Designing a Minibinder for a HicB Family Antitoxin

The target is the HicB family antitoxin of a type II toxin-antitoxin system from Senegalimassilia faecalis. Its binding site spans a helical face bearing A52, L55 and F56, a polar rim formed by D59, N63 and E65, and a set of strands that includes F36 and S38. Acidic patches lie around E22 and E103.

The target sequence, which may be one domain of the protein, is: MPAQKKGTAMDYIYEGRLEWVEDCWIASVPAFPGCFGSGESIERAVSAGAVALRLFIADFLDNGEALPDPKIPETPQIVFCVEVDSKFIQTSKCLTTELAAEELEATPAHVSQLVKAGELDAATIDGKELITIASVNDWPNQHSTEQ

The starting binder, with 85 residues and three helices, is: QKFDLSEREERLLRLFQRVFRAELKDLEDHGASDEKVMKKIKKMLHQFFRRLGISREEFEELFEEYFGEFFDAFFRRRRRRRRRR

All structures and binding effects described here are inferred by computation, not observed in experiments. Each trial mutates the binder and is compared with the baseline, the best design up to that point.

1. R11->W, in helix 1, is predicted to impair binding. The arginine forms salt bridges with target D59 and E65 and rests against N63, whereas tryptophan finds no lasting partner. Binder R8 also loses its hold on target F60 and E65. A large aromatic group appears ill suited to this polar rim.

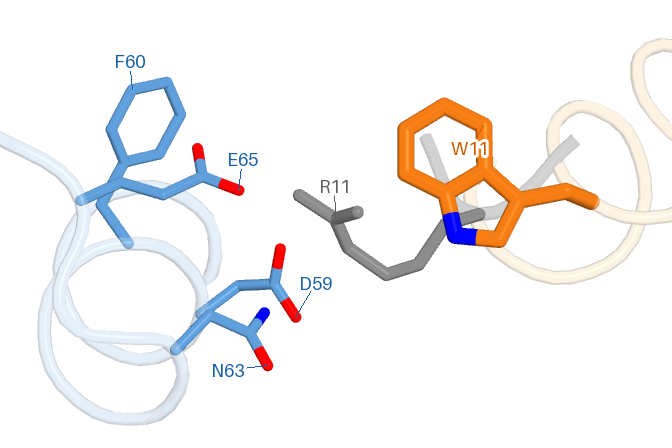
R11->W near target D59, F60, N63 and E65, with the old side chain in gray, the new one in orange and target residues in blue. Here and below, any dashes link polar atoms that lie close in one sampled model; the text goes by what most predictions agree on, which may be fewer bonds.

2. With L15->T, also in helix 1, predicted affinity increases. Threonine touches the same target residues as leucine, L55, F56 and D59, while binder V19 gains contact with L55 and F56. The shorter side chain may let the helix settle more snugly against this face, although binder R18 and E23 give up hydrogen bonds. T15 enters the baseline.

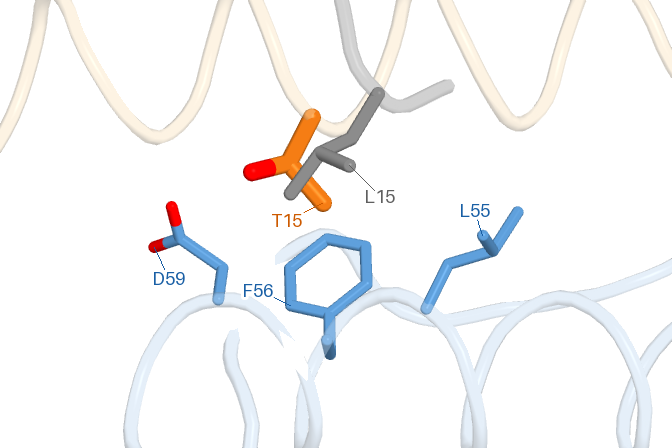
L15->T beside target L55, F56 and D59.

3. R11->L ranks worse than the new baseline. Leucine lies against target D59, F60 and N63, but cannot reproduce the salt bridges to D59 and E65. Covering a carboxylate with hydrocarbon, without offering it a polar partner, probably costs more than the added packing returns.

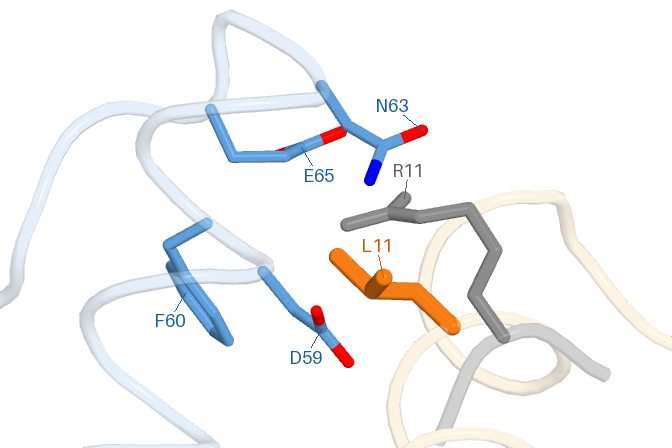
R11->L with target D59, F60, N63 and E65.

4. Computed binding goes down with R77->V in helix 3. Arginine reaches both E103 and E105 of the target, and valine only E105. A long, positive side chain seems the better match for this acidic patch, and valine is also less favorable in a helix.

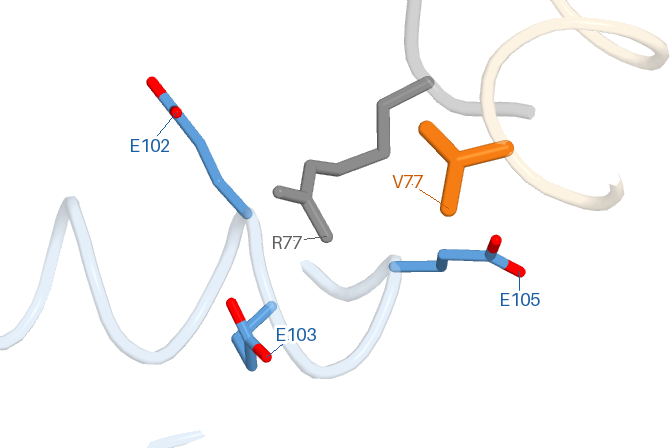
R77->V near target E102, E103 and E105.

5. R51->Q, in helix 2, leaves predicted affinity essentially unchanged. The salt bridge to target E19 gives way to hydrogen bonds with S28 and the backbone of G34. One set of polar interactions apparently substitutes for the other, and the baseline keeps arginine.

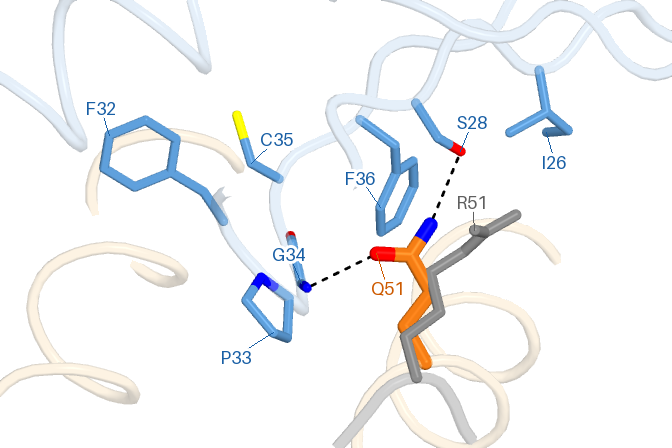
R51->Q with target S28, G34, F36 and neighboring residues.

6. Q47->V ranks about level with the baseline and is not adopted. In helix 2, glutamine lies across target I26 and F36, while valine touches only F36. Neither the amide group nor the reach to I26 appears essential.

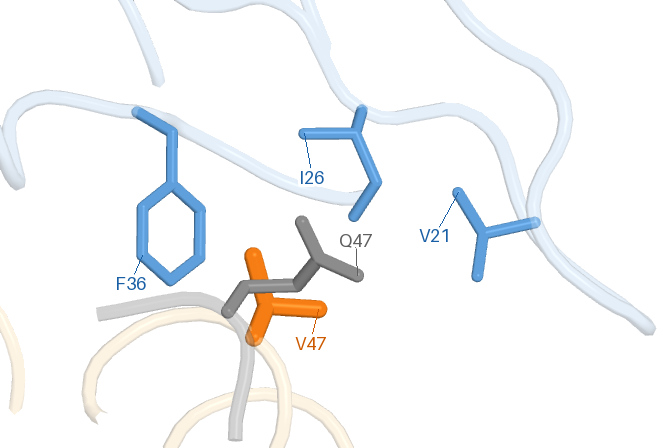
Q47->V beside target V21, I26 and F36.

7. R11->S makes little difference to computed binding, so arginine stays. Serine replaces the salt bridges to target D59 and E65 with hydrogen bonds to D59 and N63, and binder T15 also bonds to D59. Set beside leucine and tryptophan, this suggests that the rim needs a polar partner, though not necessarily a charged one.

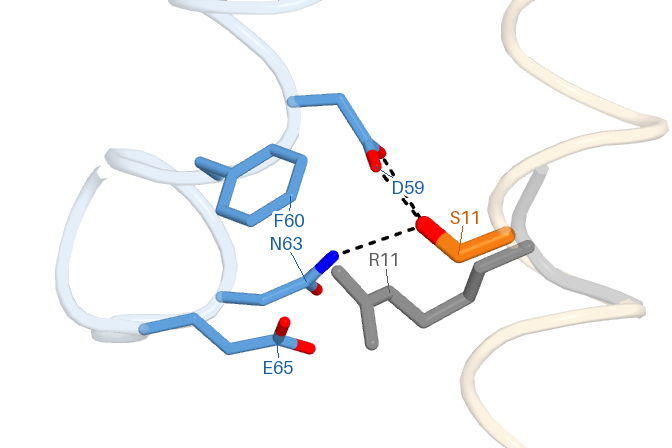
R11->S with target D59, F60, N63 and E65.

8. Predicted affinity decreases with F48->V in helix 2. The phenyl ring covers target G34 and F36, but valine reaches only F36. Glycine has no side chain and leaves room for a broad ring to lie against the backbone, a space that valine probably underfills.

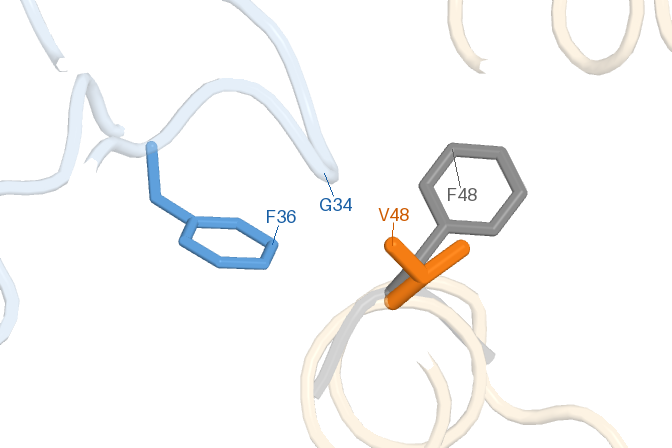
F48->V opposite target G34 and F36.

9. R11->W, now made on the baseline containing T15, again ranks worse. This time tryptophan does touch target D59 and N63, but the salt bridges of R11 are still lost. Binder T15 and R18 gain polar interactions with D59, which evidently do not make up the difference.

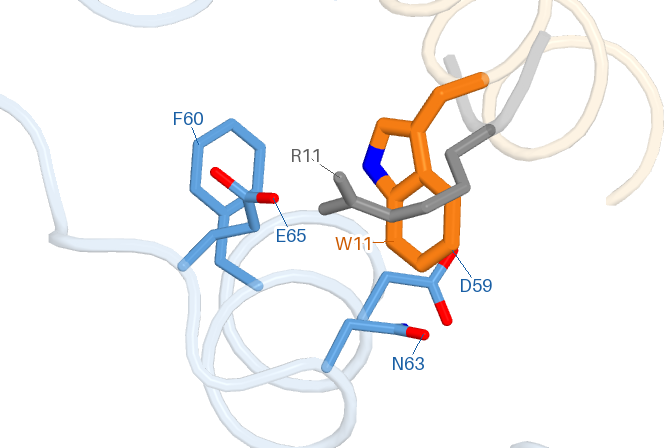
R11->W in the T15 design, near target D59, F60, N63 and E65.

10. R21->V, in helix 1, is predicted to impair binding. Arginine makes a salt bridge with target E103, a hydrogen bond with N137 and a packing contact with I133. Valine keeps none of these, and binder V19 loses touch with target L55 and F56. This position seems to need both length and a polar tip.

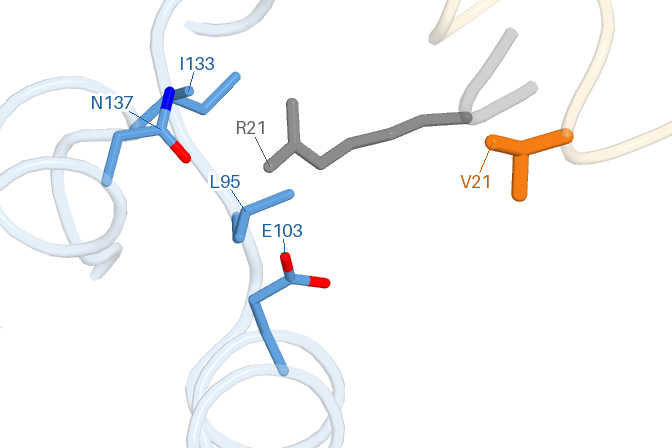
R21->V with target L95, E103, I133 and N137.

11. Computed binding goes up with K43->I in helix 2. Lysine forms salt bridges with target E22 and D23 and a hydrogen bond to the backbone of V21, while isoleucine retains only the contact with C24. Elsewhere, binder E23 gains hydrogen bonds to target S38 and a contact with A48. The exposed salt bridges may be worth less than nonpolar packing and this improved fit nearby. I43 joins T15 in the baseline.

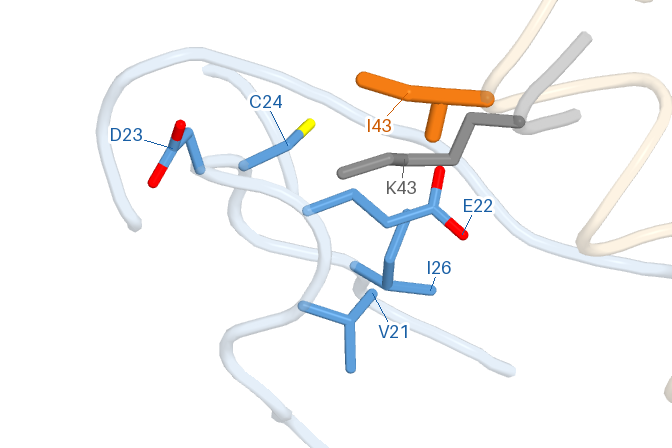
K43->I beside target V21, E22, D23, C24 and I26.

12. E23->H, in helix 1, ranks worse. Like glutamate, histidine touches target A48 and hydrogen bonds to the side chain and backbone of S38, so its own contacts do not explain the result. Binder K40 loses its bond to the S38 backbone, hinting that the glutamate helps position that lysine.

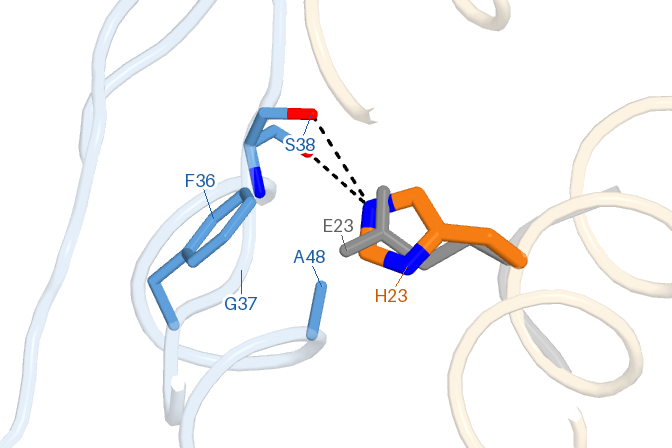
E23->H with target F36, G37, S38 and A48.

13. Predicted affinity holds steady with R18->K, and the baseline is unchanged. Both side chains extend from helix 1 to target L55 and I133, with lysine trading a contact at K93 for a hydrogen bond to the S92 backbone. Binder Q17 and R21 lose their bonds to target N137, but overall either long, basic residue seems to serve.

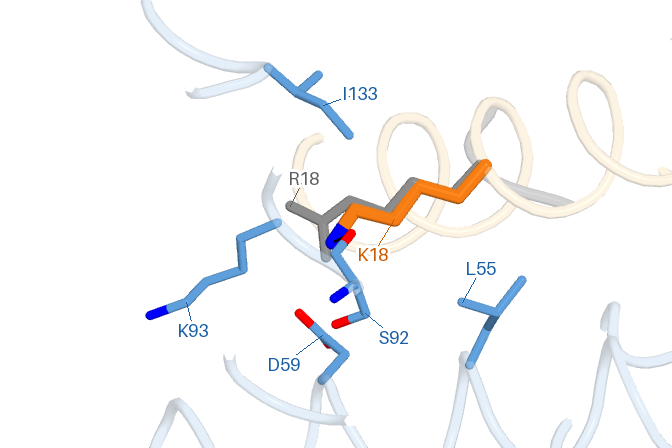
R18->K among target L55, D59, S92, K93 and I133.

14. F48->D ranks far worse. The phenylalanine rests on target G34 and F36, but with aspartate the complex cannot be modelled reliably, so no new contacts can be assigned. Placing a short, charged group on this nonpolar surface is probably costly. Together with the valine result, this points to a need for a large hydrophobic residue.

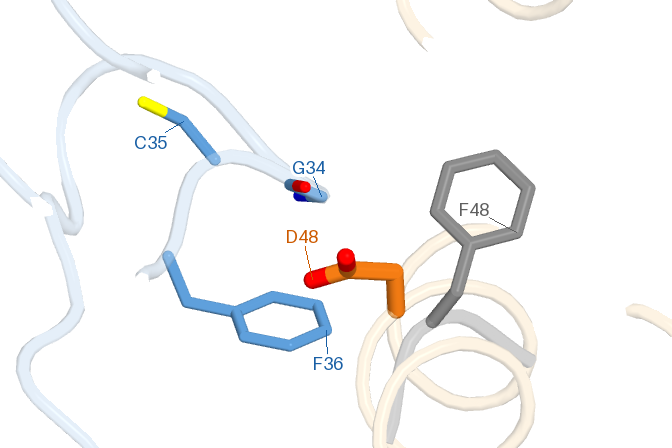
F48->D, superimposed on the baseline pose, with target G34, C35 and F36.

15. A73->R, in helix 3, is predicted to improve binding. Alanine only grazes target E103 and E105. Arginine forms a salt bridge with E103 and hydrogen bonds to the backbone of V136 and W139, while binder R76 gains a bond to target H143. The long side chain appears to span a gap and deliver its charge to a cluster of oxygen atoms. R73 is added to the baseline.

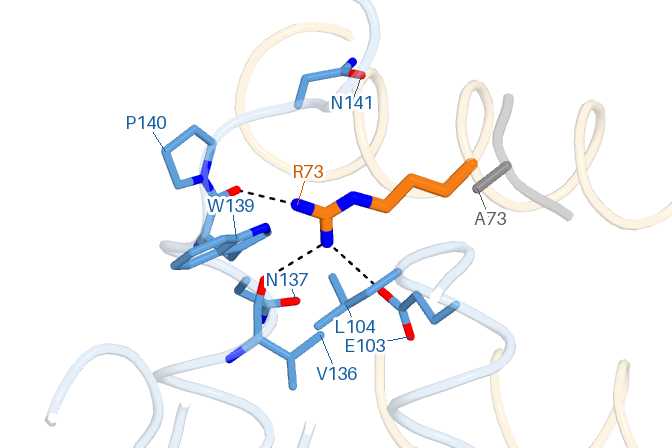
A73->R with target E103, V136, W139 and neighboring residues.

16. Computed binding goes down with F71->W. Neither side chain at this helix 3 position maintains contact with the target, so the effect is probably indirect. Binder E69 loses target N141, and binder R76 loses E105 and H143, suggesting that the larger ring shifts the helix.

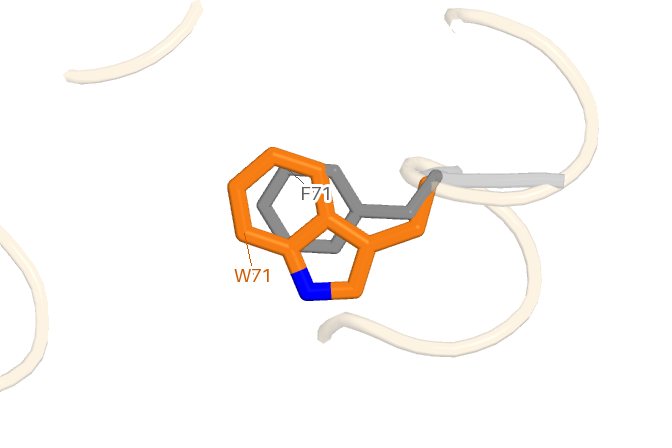
F71->W, with no target residue near enough to be shown.

17. With T15->F, predicted affinity decreases sharply. Phenylalanine keeps the threonine's contacts with target L55 and F56 and adds D59. However, its helix 1 neighbors R11, Q17 and R18 lose contacts with target N63, N137 and L55, respectively. The ring probably takes more room than is available and displaces the helix.

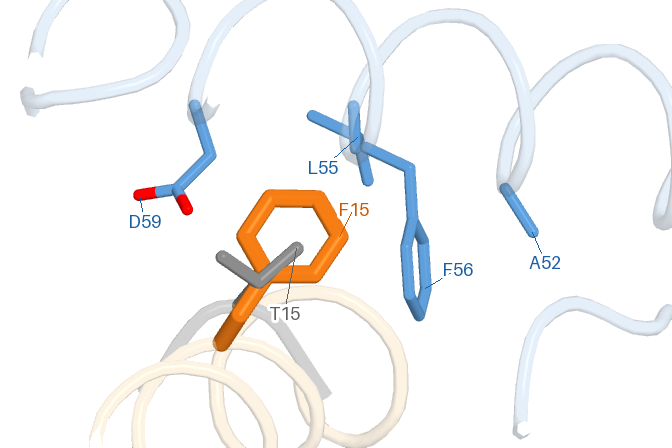
T15->F against target A52, L55, F56 and D59.

18. Q17->Y is predicted to impair binding severely. Glutamine hydrogen bonds to target N137, whereas tyrosine merely brushes E103. Farther along helix 1, binder V19 loses target L55 and F56. The disturbance thus appears to spread to the hydrophobic face, which may account for the size of the effect.

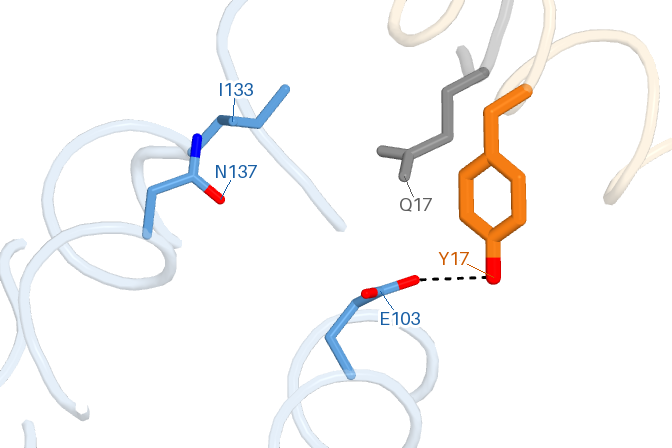
Q17->Y near target E103, I133 and N137.

19. T15->H ranks far worse than the baseline. Histidine preserves the contacts with target L55 and F56 and hydrogen bonds to D59, yet binder Q17, R18 and R21 lose contacts with target N137, K93 and I133, respectively. Since leucine, phenylalanine and histidine all fare worse than threonine, size seems to matter more here than polarity.

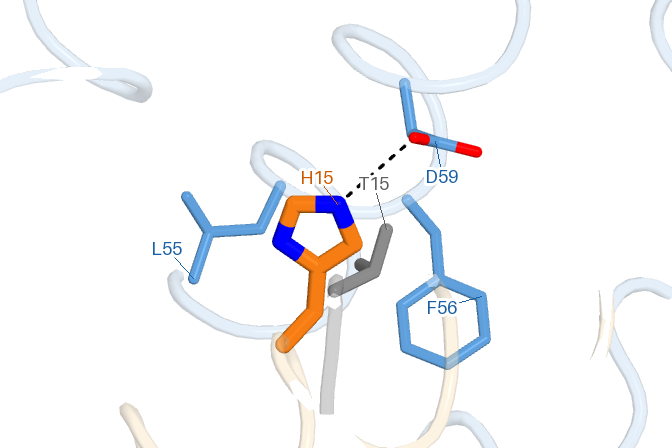
T15->H beside target L55, F56 and D59.

The best design overall carries L15->T/K43->I/A73->R. It ranks far better than the starting binder, and its interface is predicted with confidence.

Its sequence is: QKFDLSEREERLLRTFQRVFRAELKDLEDHGASDEKVMKKIKIMLHQFFRRLGISREEFEELFEEYFGEFFDRFFRRRRRRRRRR

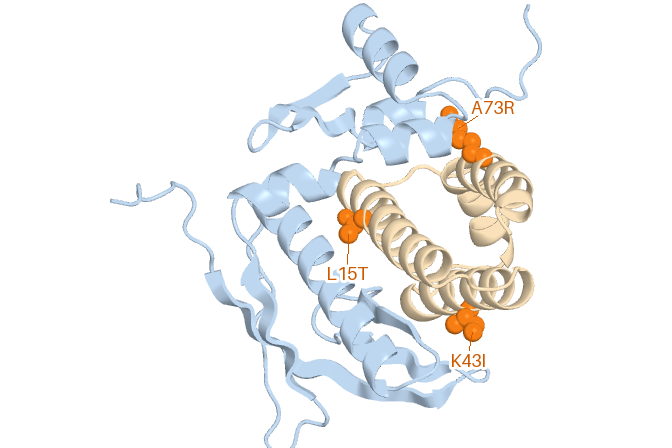
The final complex, with the target in pale blue, the binder in pale orange and the mutated side chains as orange spheres.

The predictions favor a binder that fits closely against the target's two nonpolar surfaces. On target L55 and F56, this means a compact threonine at binder position 15, flanked by L12 and V19. On target G34 and F36, it means a large hydrophobic side chain such as binder F48. Nearby, isoleucine at binder position 43 is preferred to lysine against target C24.

Around these surfaces, the predictions favor polar partners. Binder arginines at 21, 73 and 77 suit the acidic patch around target E103, binder Q17 suits target N137, and binder E23 suits target S38. Binder position 11 accepts arginine or serine opposite target D59 and N63, while positions 18, 47 and 51 tolerate the substitutions tried. The changes to avoid, by these predictions, are rings at 15, 17 and 23, hydrophobic residues at 11, short nonpolar residues at 21 and 77, a small or charged residue at 48, and extra bulk at 71.